Substitutions in a nanobody directed at a Streptomyces WXG100 protein

An aspartate on a helical face of the target distinguished this site: in the starting model, arginines from the binder converged on it, and a binder phenylalanine lay against it and the neighbouring hydrophobic side chains. The target was a Streptomyces protein of the WXG100 family of type VII secretion substrates, and the binder was a 113-residue nanobody. All structures and outcomes described here were predicted by computation, and none was tested experimentally.

Target sequence: MNGQKSSVASTRSGIAALEQAFSGIMRIRNDVNSTQHTLGSGYQGSDGGGFQKLLTAWDEQVDVILRNLDSMVDTLNQTMAKHNEQQGSTNQDIDSAFSRSEAAFKAITG

Starting nanobody: DVQLQASGGGSVQAGGSLRLSCVASQNIFSIDFLGWYRQVPGSQRERVALITFSGPDYAGSVEGRFTISRDNAKNSIYLQMNNLKPEDSAVYYCRARDDSIYWGQGTQVTVSS

Backbone model:
Amino acid sequence: MNGQKSSVASTRSGIAALEQAFSGIMRIRNDVNSTQHTLGSGYQGSDGGGFQKLLTAWDEQVDVILRNLDSMVDTLNQTMAKHNEQQGSTNQDIDSAFSRSEAAFKAITG
Amino acid sequence: DVQLQASGGGSVQAGGSLRLSCVASQNIFSIDFLGWYRQVPGSQRERVALITFSGPDYAGSVEGRFTISRDNAKNSIYLQMNNLKPEDSAVYYCRARDDSIYWGQGTQVTVSS
Repeated sequence: MNGQKSSVASTRSGIAALEQAFSGIMRIRNDVNSTQHTLGSGYQGSDGGGFQKLLTAWDEQVDVILRNLDSMVDTLNQTMAKHNEQQGSTNQDIDSAFSRSEAAFKAITG
Repeated sequence: DVQLQASGGGSVQAGGSLRLSCVASQNIFSIDFLGWYRQVPGSQRERVALITFSGPDYAGSVEGRFTISRDNAKNSIYLQMNNLKPEDSAVYYCRARDDSIYWGQGTQVTVSS
């Protein structure tokens, strides 16, 4: 009982944390994209479009993080809904998504 | 509260094409994550195609053969499936995500060899 109940509760808490992370990152993405739209309409700096390229590259990495968070939530929700032997596959999918998200996050923060 | 209605499934010979449609009950203009997923009985559902503001992304198994698109004026997303293979047989679901996740009902795709 304690082991099984603890695992379900930990999984539900993990889902909630991942959803909060998704929403927070999405909010930041929207703020940056709004700024990019404003600058794109009037910005012609001497960098030959380098700033625009940087924002586009940043957005691509953020998209990778969001896609991985979304995938992890989907996997965990499927595990909780099915009540069966997906435990091994779920752990592997989560580990892979974390590794990809960490790489993308490091590329952004540098 | 977004309801999604998927359609366009059916039976087709290998090498054929199908176009899936998914109509939303509300405006999808602001929804960044729109996608198609598929599931074979006994397996986990897999993401087939996703379209975000950064553009489309595809599972490796369908890249070059499937194309996802969106039409905000019609509140619809589409999946054009070309050069279909028997392993593409599955129930296909459309999905939208903002703060919540919304799933369409499945539409069956069956590809005969």

Residues are numbered sequentially along each chain, without an antibody numbering scheme. The central aspartate, target Asp70, formed salt bridges with Arg47 in the nanobody framework and with Arg95 and Arg97 in CDR3, the third binding loop. Binder Phe33 in CDR1 lay beside it, while CDR2 approached target Asp63. Each mutant was compared with its parent sequence, the best design up to that point.

1. The Arg97→Lys mutant, altered in CDR3, was built from the starting sequence and was predicted to be neither a stronger nor a weaker binder. Like arginine, lysine formed salt bridges with target Glu19 and Asp70 and rested against Phe22, suggesting that either positive side chain could serve. A hydrogen bond from binder Thr52 to target Asp63 disappeared without evident cost. The parent sequence was retained.

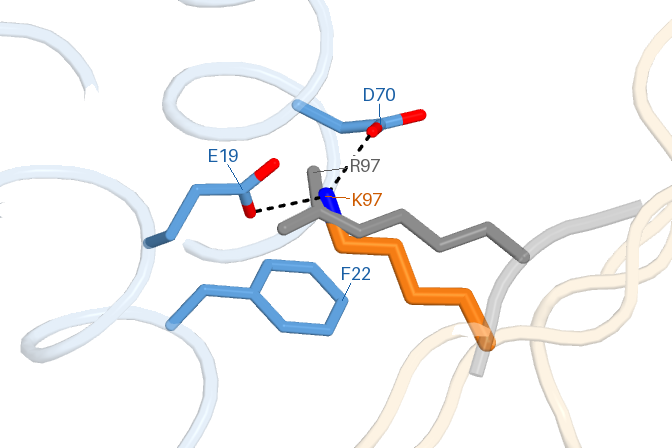
Arg97→Lys is shown with the old side chain in gray, the new one in orange, and target Glu19, Phe22 and Asp70 in blue. Here and below, any dashes link polar atoms that lie close in one sampled model; some don't hold up in repeat predictions, and the text doesn't count them.

2. In silico, Asp98→Glu in CDR3 did not appreciably alter affinity for the target. Both acids only grazed target Phe22, so the longer side chain found no new partner. Asp98 stayed.

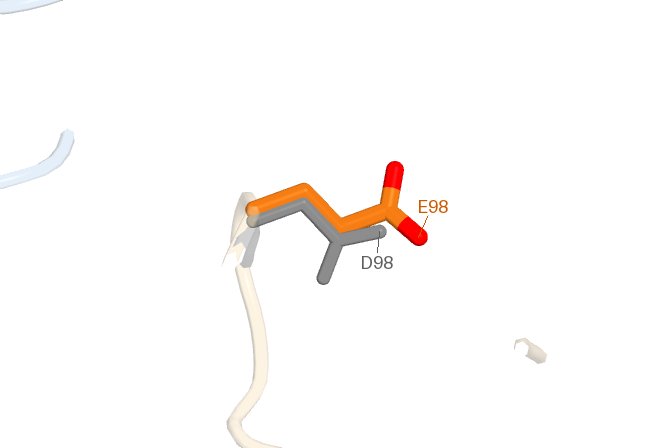
Asp98→Glu is shown, with no target residue near enough to be drawn.

3. The predicted effect of Asp57→Ile in CDR2 together with Arg95→Leu in CDR3 was to weaken binding greatly. In the parent, Asp57 had scarcely reached target Arg67, whereas Arg95 had paired with target Asp70. The mutant could not be placed reliably on the target, so its contacts were unknown. Loss of the salt bridge was a plausible cause, but neither substitution was examined alone, and both were discarded.

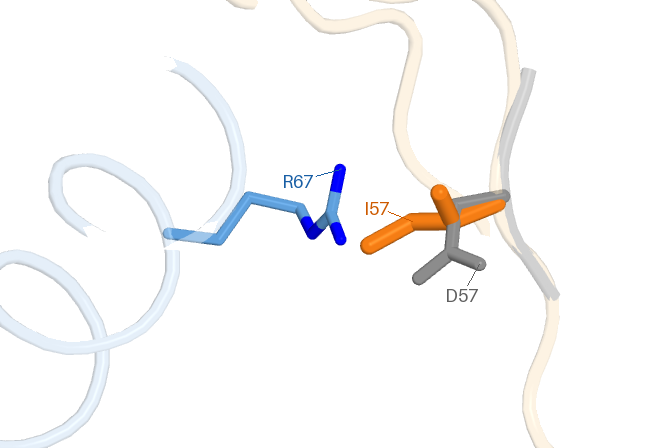
Asp57→Ile is shown near target Arg67, with the mutant laid onto the earlier design's pose.

4. When Phe33→Leu was introduced into CDR1, modelled binding stayed about the same. The aromatic ring had lain against target Phe22, Met26, Leu66, Arg67 and Asp70, and the smaller leucine kept only Phe22 and Asp70. The contacts did not explain why this loss was tolerated. Phe33 was retained.

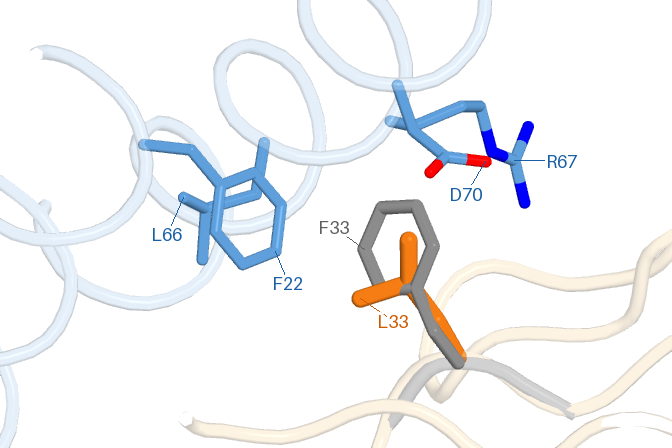
Phe33→Leu is shown with target Phe22, Leu66, Arg67 and Asp70, the old binder being laid onto the new pose.

5. The Phe53→Lys mutant, altered in CDR2, was predicted to be a much stronger binder than its parent. Phenylalanine had made no lasting contact, whereas lysine formed a salt bridge with target Asp59, despite lying near the like charge of Arg29. Elsewhere, binder Tyr37 gained a hydrogen bond and Arg47 a salt bridge to target Asp74, and binder Ser54 gained a backbone hydrogen bond to target Asp63. The new charge pair may therefore have helped to seat the wider interface. Lys53 entered the parent sequence.

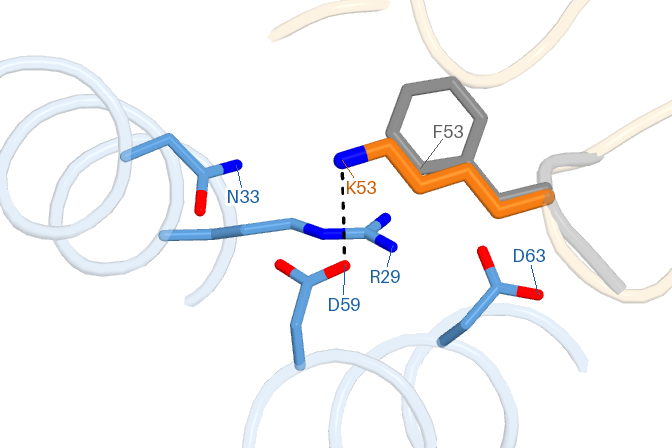
Phe53→Lys is shown with target Arg29, Asn33, Asp59 and Asp63, the old binder being laid onto the new pose.

6. By computation, Asp99→Met in CDR3 left affinity essentially unaltered. Methionine preserved the packing against target Met26 and Arg27 but lacked the backbone hydrogen bond to Ser23. A hydrophobic side chain apparently offered no net advantage here, and Asp99 stayed.

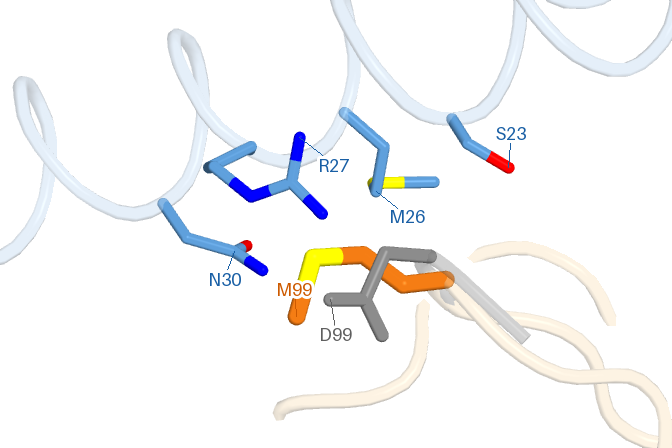
Asp99→Met is shown with target Ser23, Met26, Arg27 and Asn30.

7. What Ser54→Ala in CDR2 and Asp99→His in CDR3 did to predicted binding was weaken it sharply. Serine had hydrogen-bonded to target Asp63 through both backbone and side chain and had leaned on Arg67; alanine, which has no hydroxyl, hardly met either. Histidine kept contact with target Arg27 but gave up Ser23 and Met26. Either set of losses could have contributed, and neither substitution was kept.

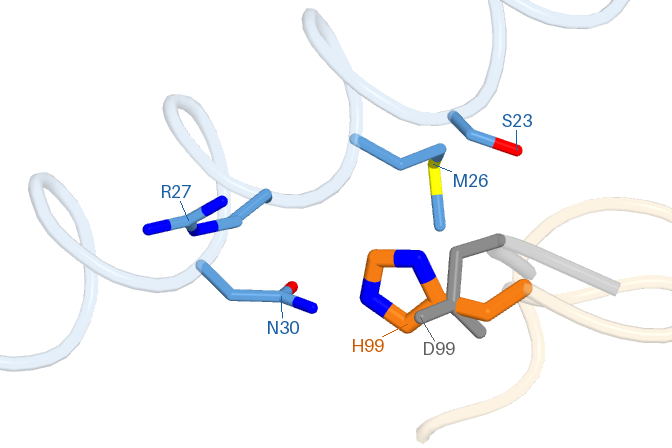
Asp99→His is shown with target Ser23, Met26, Arg27 and Asn30.

8. With Ile31→Asn introduced into CDR1, binding was expected to improve. Isoleucine had had no consistent partner, but asparagine lay against target Arg29 and hydrogen-bonded to Asn30 and Asn33. An amide can both donate and accept hydrogen bonds, which probably suited this polar patch well enough to outweigh the loss of a salt bridge between binder Asp32 and target Arg29. Asn31 was carried forward with Lys53.

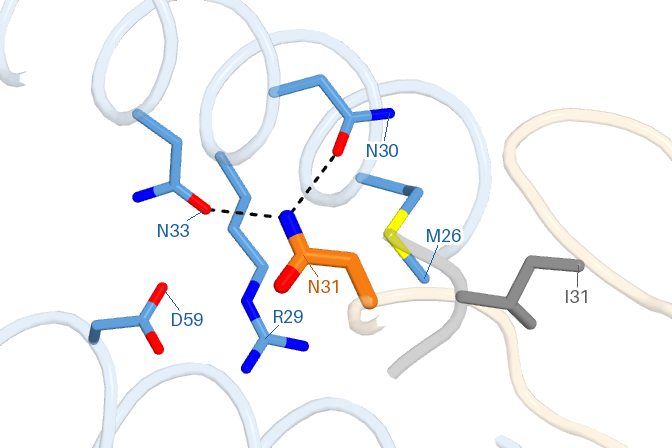
Ile31→Asn is shown with target Met26, Arg29, Asn30, Asn33 and Asp59.

9. A mutant combining Asp57→Lys in CDR2 with Asp99→Gln in CDR3 was built from the new parent and was predicted to be the weaker binder. Residue 57 remained at the fringe of target Arg67. Glutamine kept the backbone hydrogen bond to target Ser23 and the packing against Met26 and Arg27, but lost the packing against Ser23 and the salt bridge to Arg27 that Asp99 made in this parent. Removing that charge pair may have mattered, although Lys57 could not be excluded as a cause. The parent sequence stood.

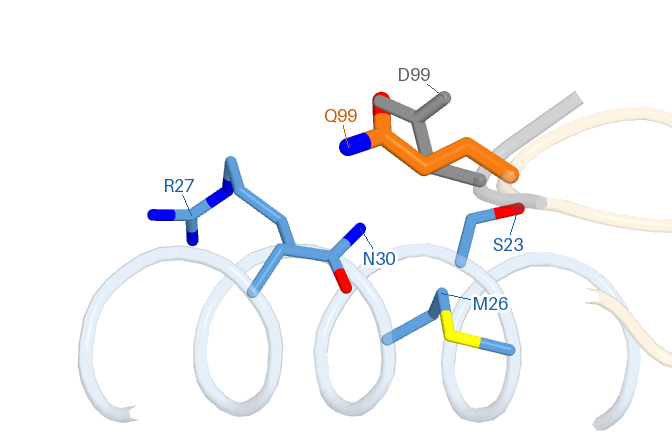
Asp99→Gln is shown with target Ser23, Met26, Arg27 and Asn30.

10. In silico, Arg97→Lys, now made alongside Asn31 and Lys53, had no clear effect on affinity. The salt bridges to target Glu19 and Asp70 and the contact with Phe22 again survived, implying that they did not depend on the particular shape of arginine. The substitution was not adopted.

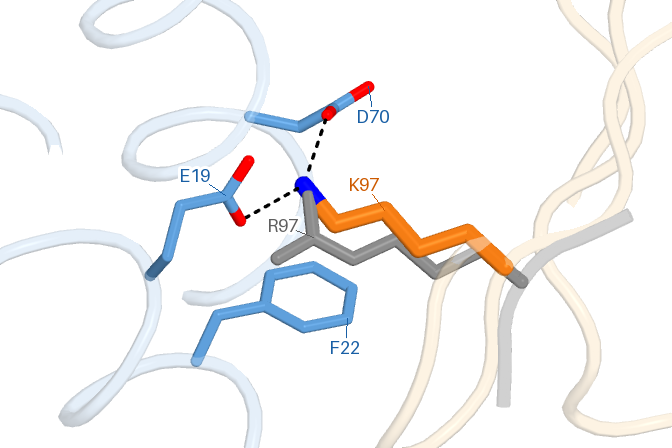
Arg97→Lys is shown with target Glu19, Phe22 and Asp70.

11. The computed effect of Lys53→His in CDR2 was to weaken binding. The salt bridge to target Asp59 gave way to a hydrogen bond. Histidine, shorter and mostly uncharged at neutral pH, avoided the like-charge encounter with target Arg29, but this relief seemed to be worth less than the lost attraction. Lys53 was retained.

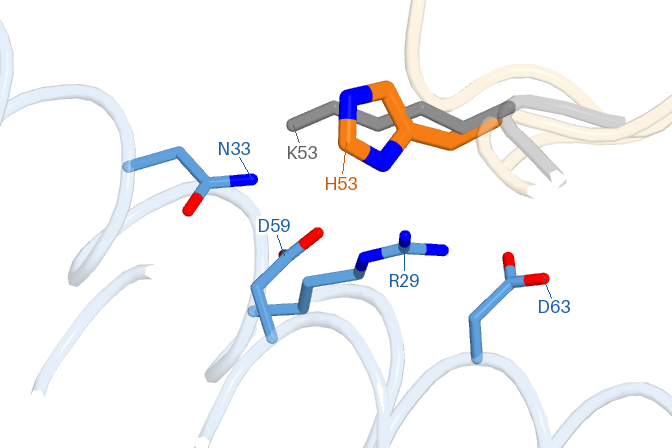
Lys53→His is shown with target Arg29, Asn33, Asp59 and Asp63.

12. When Thr52→Asn was introduced into CDR2, predicted binding weakened. Asparagine still hydrogen-bonded to target Asp63 and Arg67 but no longer packed against Arg67. Binder Asn31 also lost its hydrogen bond to target Asn33, and binder Ser54 its backbone hydrogen bond to target Asp63. The compact, branched threonine may thus have supported the surrounding geometry as well as supplying a polar group. Thr52 stayed.

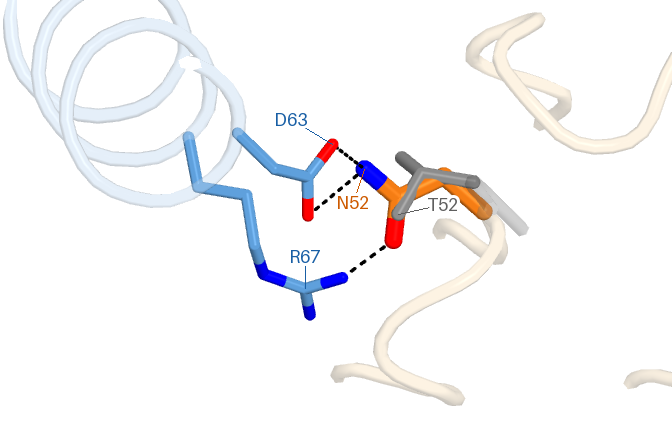
Thr52→Asn is shown with target Asp63 and Arg67.

13. The Pro56→Asp mutant, altered in CDR2, was modelled as neither stronger nor weaker toward the target. Both residues merely brushed target Arg67, and the added negative charge produced no salt bridge with it. Binder Ser54 gained some packing against target Asp63 without evident benefit, and Pro56 was kept.

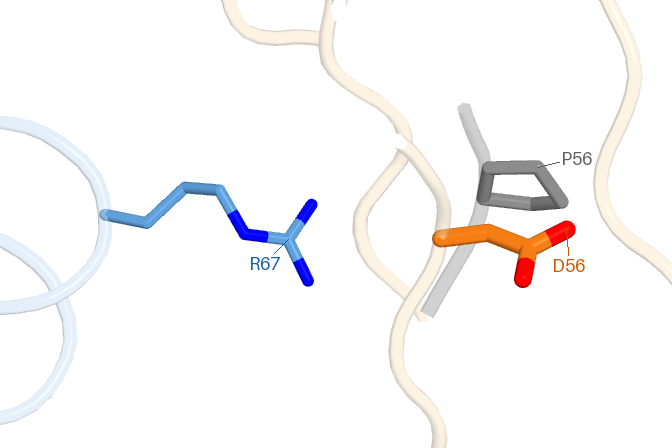
Pro56→Asp is shown with target Arg67.

14. In silico, Phe33→Leu in CDR1 of the current parent lowered affinity greatly. Leucine retained target Phe22, Arg67 and Asp70 but lost Met26, Asp63 and Leu66. Binder Thr52 also lost its hydrogen bonds to target Asp63 and Arg67, and framework Gln44 parted from target Ala81. The same substitution had been tolerated in the starting sequence, so the interface containing Asn31 and Lys53 appeared to rely more heavily on the full ring. A result obtained in one parent did not necessarily transfer to another. Phe33 was retained.

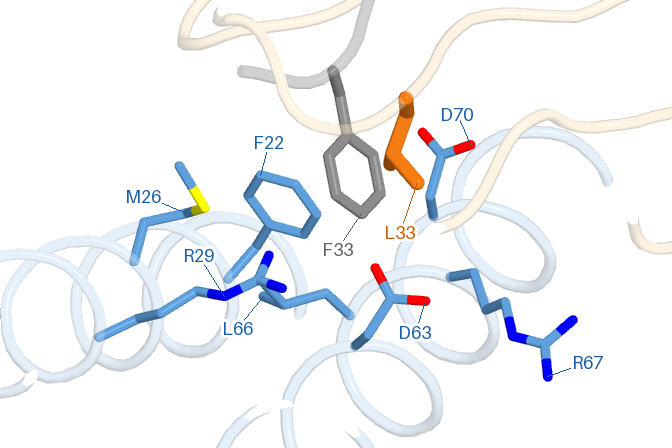
Phe33→Leu is shown with target Phe22, Met26, Arg29, Asp63, Leu66, Arg67 and Asp70.

15. What Arg97→Lys and Asp98→Asn, both in CDR3, did to predicted binding was strengthen it. Lys97 reproduced the contacts of arginine with target Glu19, Phe22 and Asp70. Asp98 had only skimmed target Phe22 and Met26, whereas Asn98 settled against Met26 and hydrogen-bonded to Asn30. Since Arg97→Lys alone had made no difference in this same parent, the gain was most likely due to the neutral amide at position 98, at least in the company of Lys97. Both substitutions entered the parent sequence.

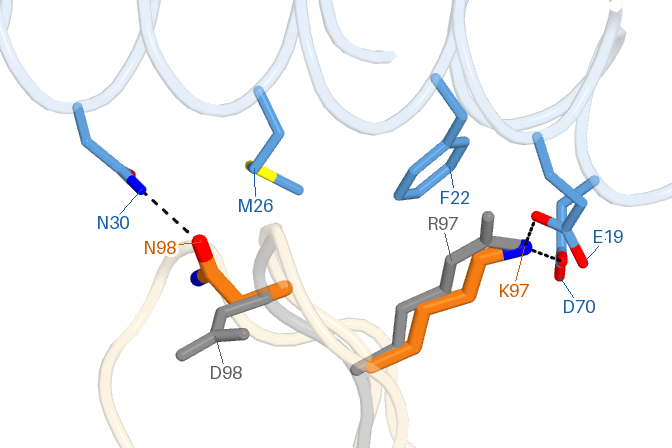
Arg97→Lys and Asp98→Asn are shown with target Glu19, Phe22, Met26, Asn30 and Asp70.

16. With the reversion Asn31→Ile introduced into CDR1, binding was expected to weaken. The contacts with target Arg29, Asn30 and Asn33 vanished, and binder Phe33 drew away from target Asp63. Binder Asp32 recovered its salt bridge to target Arg29, but apparently did not compensate. This supported the earlier inference that the patch favored a polar partner, and Asn31 stayed.

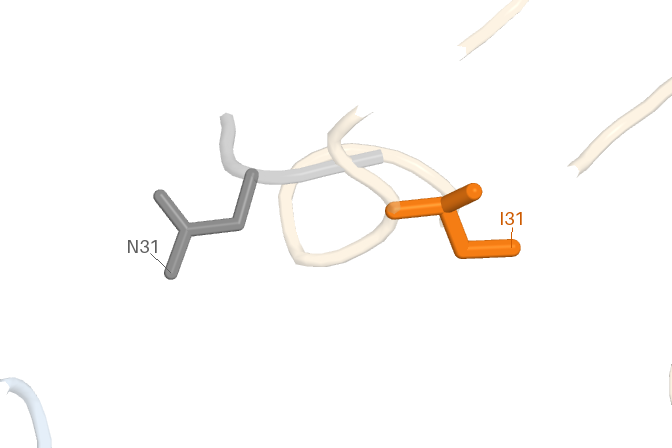
Asn31→Ile is shown with the old binder laid onto the new pose and no target residue near enough to be drawn.

17. The combination of Asp57→Lys and Asp99→Gln was rebuilt in the current parent and was predicted to bind neither more nor less strongly. Lys57 only grazed target Arg67 and Ser71. Gln99 kept the contacts with target Ser23 and Arg27 and added Met26, while binder Ser54 gained packing against target Arg67. Here Asp99 had had no salt bridge to lose, which might explain the difference from mutant 9. The parent sequence was unchanged.

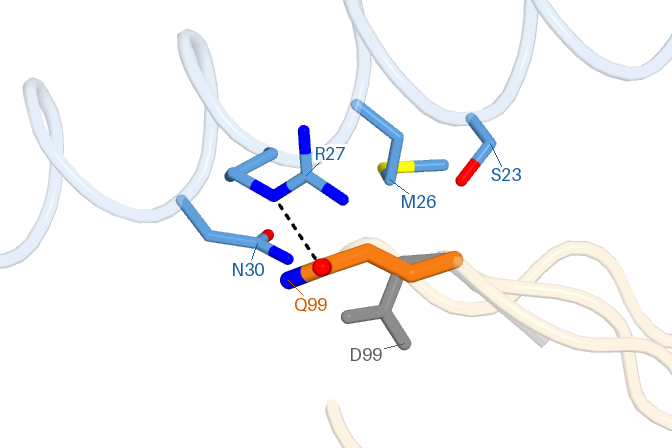
Asp99→Gln is shown beside target Ser23, Met26, Arg27 and Asn30.

18. By computation, Lys53→Arg together with Gly55→Ile, both in CDR2, lowered affinity. Arginine preserved the salt bridge to target Asp59 and remained near Arg29, but isoleucine lost the backbone hydrogen bond that glycine had made to target Arg67. Target Asp63 also lost its hydrogen bonds to binder Ser54 and its packing with binder Phe33. A bulky residue in place of glycine may have distorted the loop, although the two substitutions were not separated. Neither was kept.

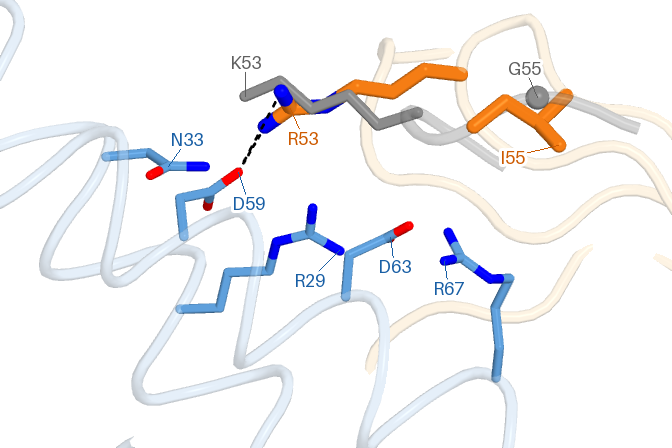
Lys53→Arg and Gly55→Ile are shown with target Arg29, Asn33, Asp59, Asp63 and Arg67.

The best design overall was mutant 15, which carried Ile31→Asn, Phe53→Lys, Arg97→Lys and Asp98→Asn. It was predicted to bind far better than the starting nanobody, and its interface was modelled with confidence.

Final nanobody: DVQLQASGGGSVQAGGSLRLSCVASQNIFSNDFLGWYRQVPGSQRERVALITKSGPDYAGSVEGRFTISRDNAKNSIYLQMNNLKPEDSAVYYCRAKNDSIYWGQGTQVTVSS

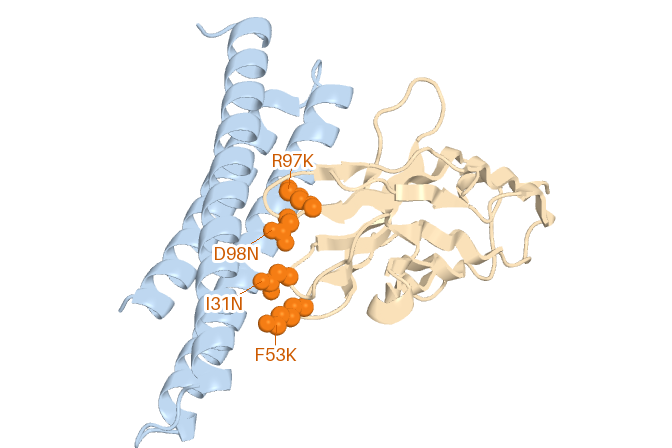
The final complex is shown with the target in pale blue, the binder in pale orange, and the side chains that differ from the start as orange spheres.

Taken together, the predictions favored a binder that met the target's acids with positive side chains. Binder Arg47 and Arg95 paired with target Asp70, either lysine or arginine at position 97 spanned target Glu19 and Asp70, and binder Lys53 reached target Asp59. At the centre, the improved interface favored the aromatic ring of binder Phe33 over target Phe22, Met26 and Leu66. Neutral amides at binder positions 31 and 98 suited the region around target Asn30, and the small CDR2 residues Thr52, Ser54 and Gly55 supplied hydrogen bonds to target Asp63 and Arg67.

The predictions disfavored isoleucine at binder position 31, asparagine at 52, phenylalanine or histidine at 53 and, once the interface had improved, leucine at 33. Paired substitutions argued less directly against removing the charge of Arg95, removing the hydroxyl of Ser54, enlarging Gly55, or replacing Asp99 where it formed a salt bridge. No gain was predicted for any mutant with a new charge at binder position 56 or 57, where side chains scarcely reached the target.